Our target is a transcriptional regulator from Gammaproteobacteria. The site we are looking at is a largely hydrophobic helix face, bordered by a strand, a charged loop and the end of another helix.

Here is the target's sequence: MKARIGIMSNALVQKYMLAIASGKYHREADEPKIWFVSINALGQILNPENIALLRLMTKHQPETISELAALSNRQLSNLSVTLQTLNGHGFVELIKTGRKVKPKALYTDFEIIVDSAFEARINAA

And here is the starting design, a helical minibinder of 81 residues: MKKIKKLLKRVLKIFKEKGVENSEEANFVKSFLEEVEDNEDAEDDEEAWENLKDALRFLLRQAMAQEGIDFSEVQEELDEV

From the binder's second helix, F28 and F32 together cover target Q14, M17, L18 and A21. From its fourth helix, F58 lies against target V13, M17 and W35, while D54 forms salt bridges with target R27 and K33. We make one replacement at a time, always in the running best. Nothing here comes from an experiment: every structure and every outcome is computed.

We begin in the binder's fourth helix, where L52S is predicted to be detrimental to binding. The leucine rests against target A21. With serine, the binder cannot be placed reliably, so we have no new contacts to read, but a small polar group is plausibly a poor substitute at a hydrophobic contact. We keep the starting design.

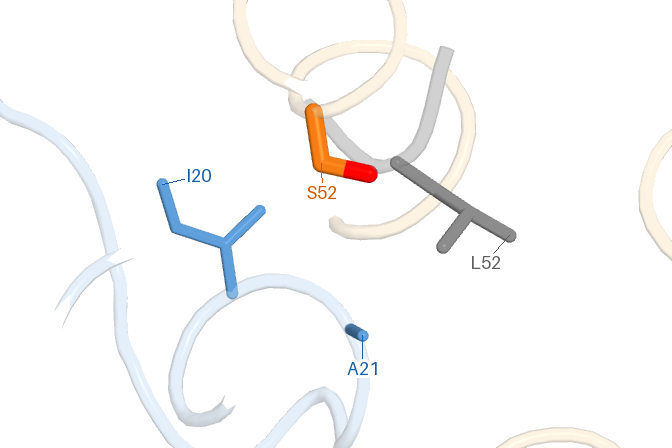
L52S is overlaid on the earlier pose near target I20 and A21, with the old side chain in gray, the new one in orange and target residues in blue. These views use one predicted model apiece and draw its polar contacts as dashes; the discussion ignores those that don't recur across predictions.

After F58W, further along that helix, predicted binding improves. Phenylalanine touches target V13, M17 and W35, while tryptophan keeps only the first two, and binder D54 loses its salt bridge to target R27. A larger ring may suit this hydrophobic surface, but the contacts do not explain the gain. We carry W58 forward.

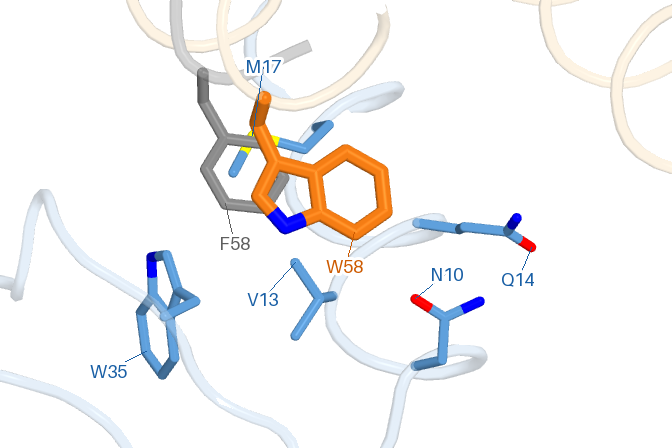
F58W is shown with target N10, V13, Q14, M17 and W35.

Given E25M, in the binder's second helix, we would expect improved binding. Neither glutamate nor methionine makes lasting contact with the target, although binder D54 now leans on target K33. The effect is presumably indirect. M25 joins W58 in the running best.

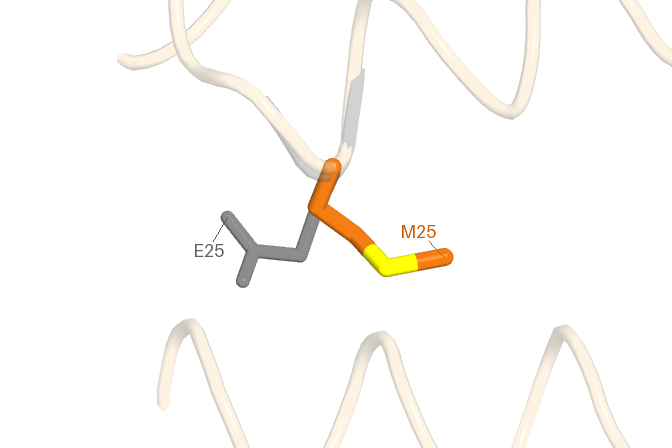
E25M is shown in the new pose, with no target residue near enough to draw.

Under F32M, also in the second helix, modelled binding is far worse. The phenylalanine spans target M17, L18 and A21, whereas methionine finds no stable partner. Binder N39 also loses its hydrogen bond to the backbone of target A21. Both side chains are hydrophobic, so the broad, rigid shape of the ring seems to matter. F32 stays.

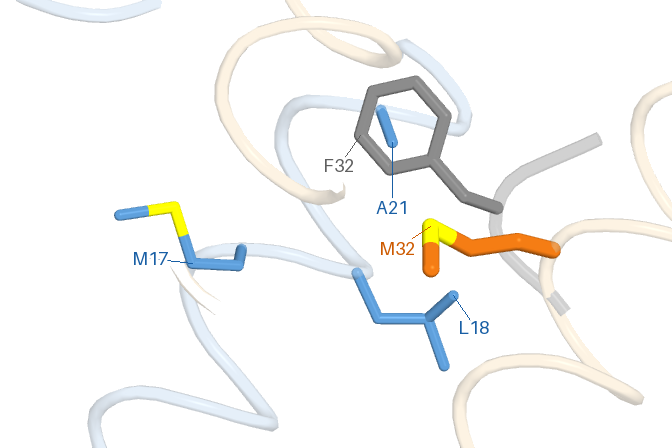
F32M faces target M17, L18 and A21.

Back in the fourth helix, R61Q is predicted to be beneficial relative to the running best. Arginine touches target G90; glutamine settles against target G88 and H89 and hydrogen-bonds to that histidine. The shorter, neutral side chain appears to fit this helix end better. Elsewhere, binder D54 recovers its salt bridge to target R27, though binder S31 and E35 give up some contacts. The running best now carries M25, W58 and Q61.

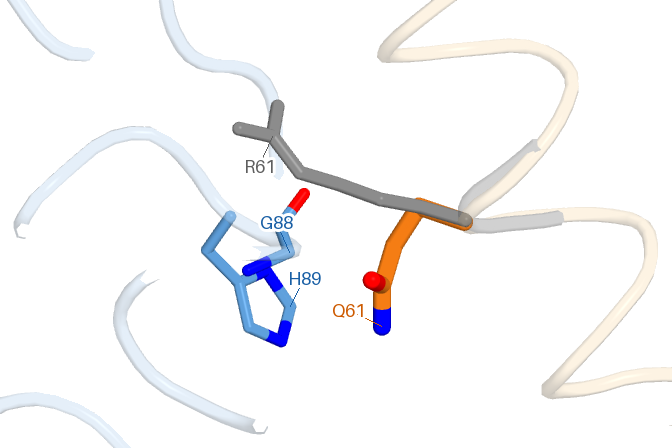
R61Q is shown in the new pose beside target G88 and H89.

After E35S, in the second helix, computed binding deteriorates sharply. Glutamate touches target A21, and serine touches both A21 and S22, so the local contacts offer no explanation. Further away, binder F28 leaves target M17 and binder N51 loses its hydrogen bond to target R27, which suggests a less favorable seating. We keep E35.

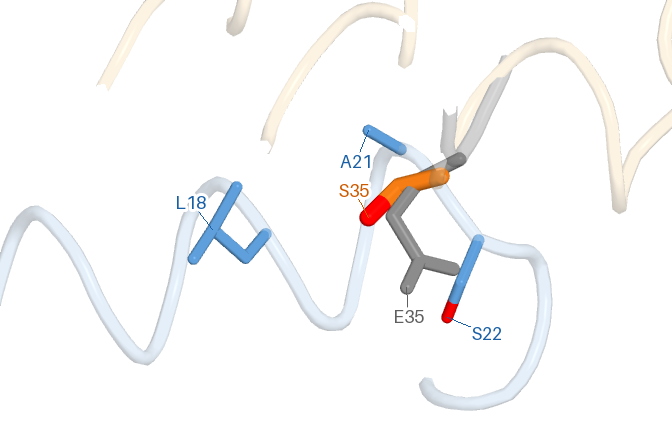
E35S appears with target L18, A21 and S22.

Given W58F, which restores the original ring, we would expect greatly diminished binding. Notice that in the current running best, the tryptophan reaches target V13, Y16, M17, I20, R27, K33 and W35, and hydrogen-bonds to the backbone of K33. Phenylalanine retains only V13, M17 and W35, and its ring has no NH to donate. Binder Q62 also loses its hold on target N10. Both size and hydrogen bonding probably favor tryptophan, and it stays.

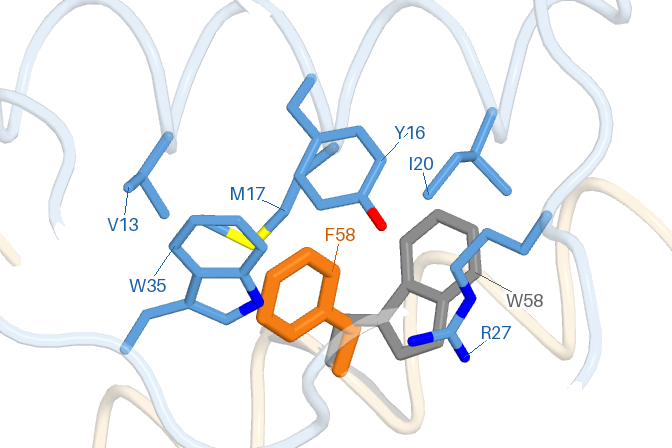
W58F is shown in the new pose among target V13, Y16, M17, I20, R27 and W35.

Under Q61N, predicted binding is much worse. Asparagine offers the same amide on a chain one carbon shorter. It still touches target G88, but loses both the packing and the hydrogen bond with H89. The likely lesson is reach: a polar group helps only if it can get to its partner. We keep Q61.

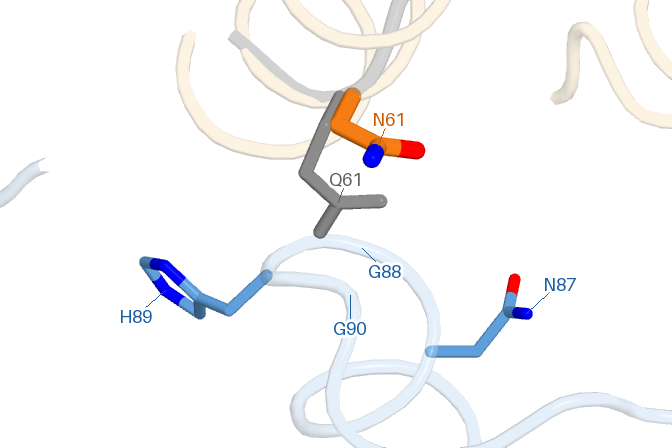
Q61N is shown in the new pose with target N87, G88, H89 and G90.

Next door on the binder, Q62N is expected to be strongly detrimental. Glutamine hydrogen-bonds to target Q14 and to both the side chain and backbone of target N10. Asparagine merely grazes N10. Again, shortening the chain seems to pull an amide out of range, and Q62 remains.

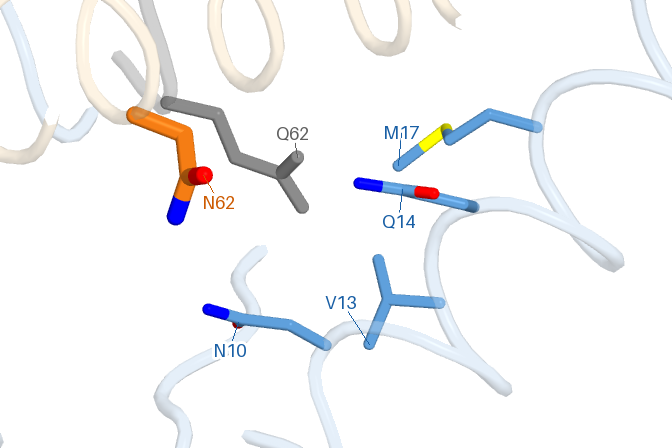
Q62N is drawn with target N10, V13, Q14 and M17.

After L52I, modelled binding deteriorates a great deal. Leucine sits against target A21, while isoleucine only brushes I20 and A21. These residues are isomers, but isoleucine branches closer to the backbone. Taken with the serine design, this suggests that the position needs leucine's shape as well as its hydrophobicity, and we leave it unchanged.

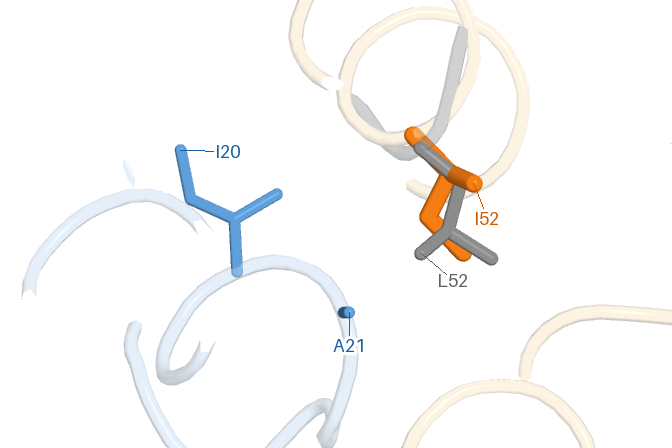
L52I appears beside target I20 and A21.

Given D54L, in the fourth helix, we would expect diminished binding. Aspartate pairs with the positive charges of target R27 and K33. Leucine touches target M17 and K33 but cannot form salt bridges, and the new packing apparently does not make up for them. D54 stays.

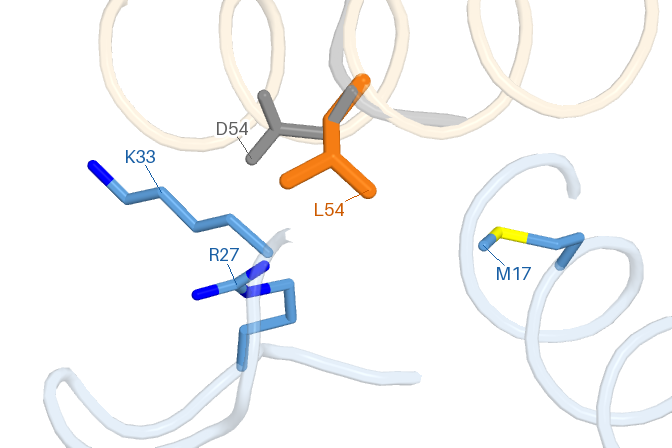
D54L is shown with target M17, R27 and K33.

Under D54Y, computed binding is also worse than in the running best. Tyrosine lies against target M17, I20, R27 and K33, and hydrogen-bonds to W35 and the backbone of K33. Yet the salt bridges are gone, and binder W58 loses target Y16 and I20. Both replacements here point toward the value of a negative charge, so we keep aspartate.

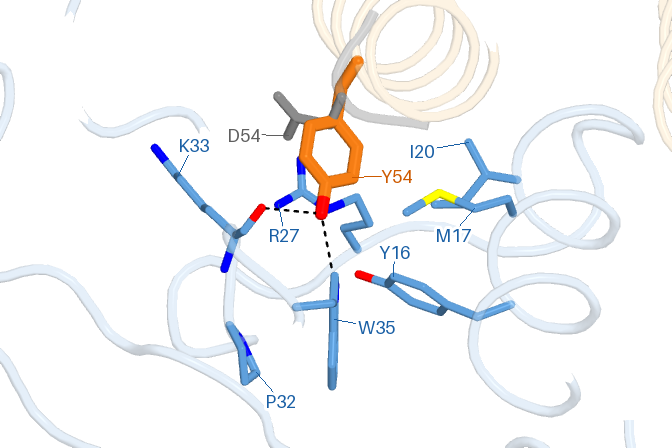
D54Y is drawn among target Y16, M17, I20, R27, P32, K33 and W35.

In the loop after the binder's second helix, N39T is predicted to be highly detrimental. Like asparagine, threonine touches target S22 and hydrogen-bonds to the backbone of A21, and it even adds a bond to the backbone of S22. Meanwhile, binder F28 loses target M17, and binder W58 loses target Y16 and I20. Those losses recur in several designs, so they may reflect a general shift in pose; the local contacts leave the drop unexplained. N39 remains.

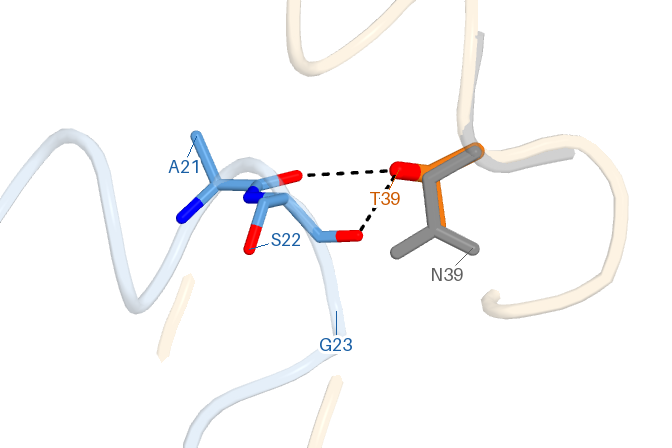
N39T sits beside target A21, S22 and G23.

After Q61E, predicted binding deteriorates steeply. Glutamate matches glutamine's length and keeps its contacts with target G88 and H89, including the hydrogen bond. The charge may be the problem, since partly burying one is costly. With arginine and asparagine also faring worse, we can infer a preference for a neutral group at glutamine's reach, and Q61 stays.

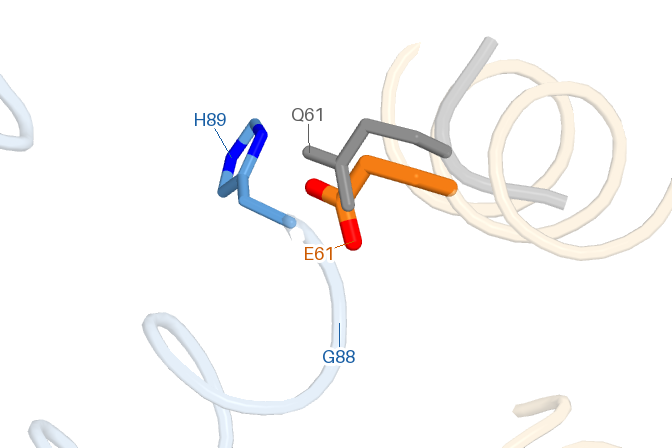
Q61E is shown with target G88 and H89.

Given E47R, early in the fourth helix, we would expect essentially unaltered binding. Glutamate scarcely reaches target R27, while arginine hydrogen-bonds to its backbone. A bond at the rim may gain little over bonding to water. The running best keeps E47.

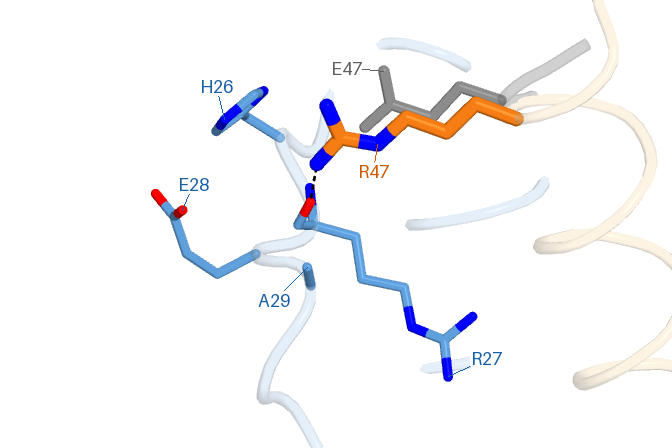
E47R appears with target H26, R27, E28 and A29.

Under Q66M, toward the other end of that helix, modelled binding is far worse. Glutamine only skims target N10 and Q14, and methionine skims N10 alone. This polar edge may prefer a polar neighbor, but such faint contacts do not account for so large an effect. We keep Q66.

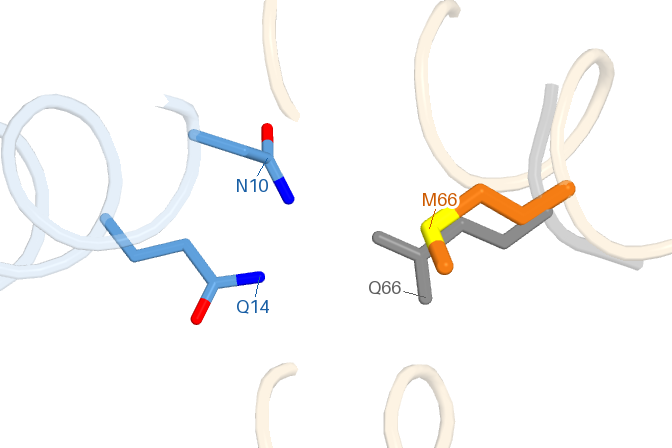
Q66M is drawn near target N10 and Q14.

The best design overall therefore combines E25M, F58W and R61Q. It is predicted to bind far better than the starting design, and its interface is modelled with confidence.

Here is its sequence: MKKIKKLLKRVLKIFKEKGVENSEMANFVKSFLEEVEDNEDAEDDEEAWENLKDALRWLLQQAMAQEGIDFSEVQEELDEV

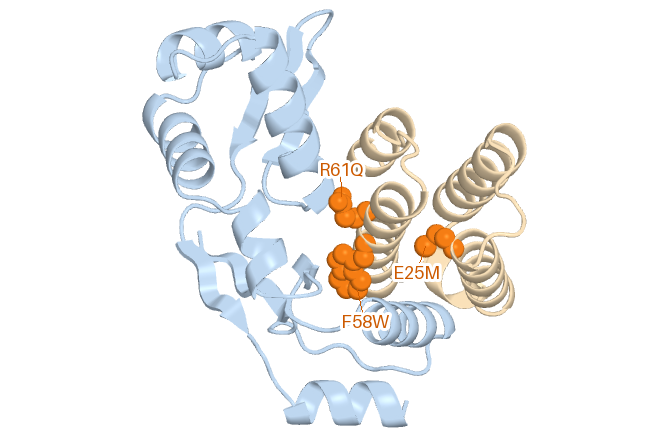
The whole final complex shows the target in pale blue and the binder in pale orange, with the side chains from E25M, F58W and R61Q as orange spheres.

So what does this target want from a binder? At the center, the predictions favor well-shaped hydrophobic side chains: binder F28 and F32 over target M17 and L18, leucine at binder position 52 against target A21, and tryptophan at 58 spanning the target's helix and strand. Around them, they favor aspartate at binder position 54 for target R27 and K33, glutamine at 61 for target H89, and glutamine at 62 for target N10 and Q14. Binder M25, E35, N39 and Q66 are preferred over the alternatives tried, for less clear reasons. In the binder's fifth helix, S72, E76 and D79 meet target Q84, K96 and N87 respectively, though no replacement tests them.

The predictions argue against trading the central rings for smaller or more flexible groups, reshaping the leucine, shortening the glutamines, removing the charge at binder position 54 or placing one at 61. They also caution against taking an extra hydrogen bond as progress when the central packing loosens along with it.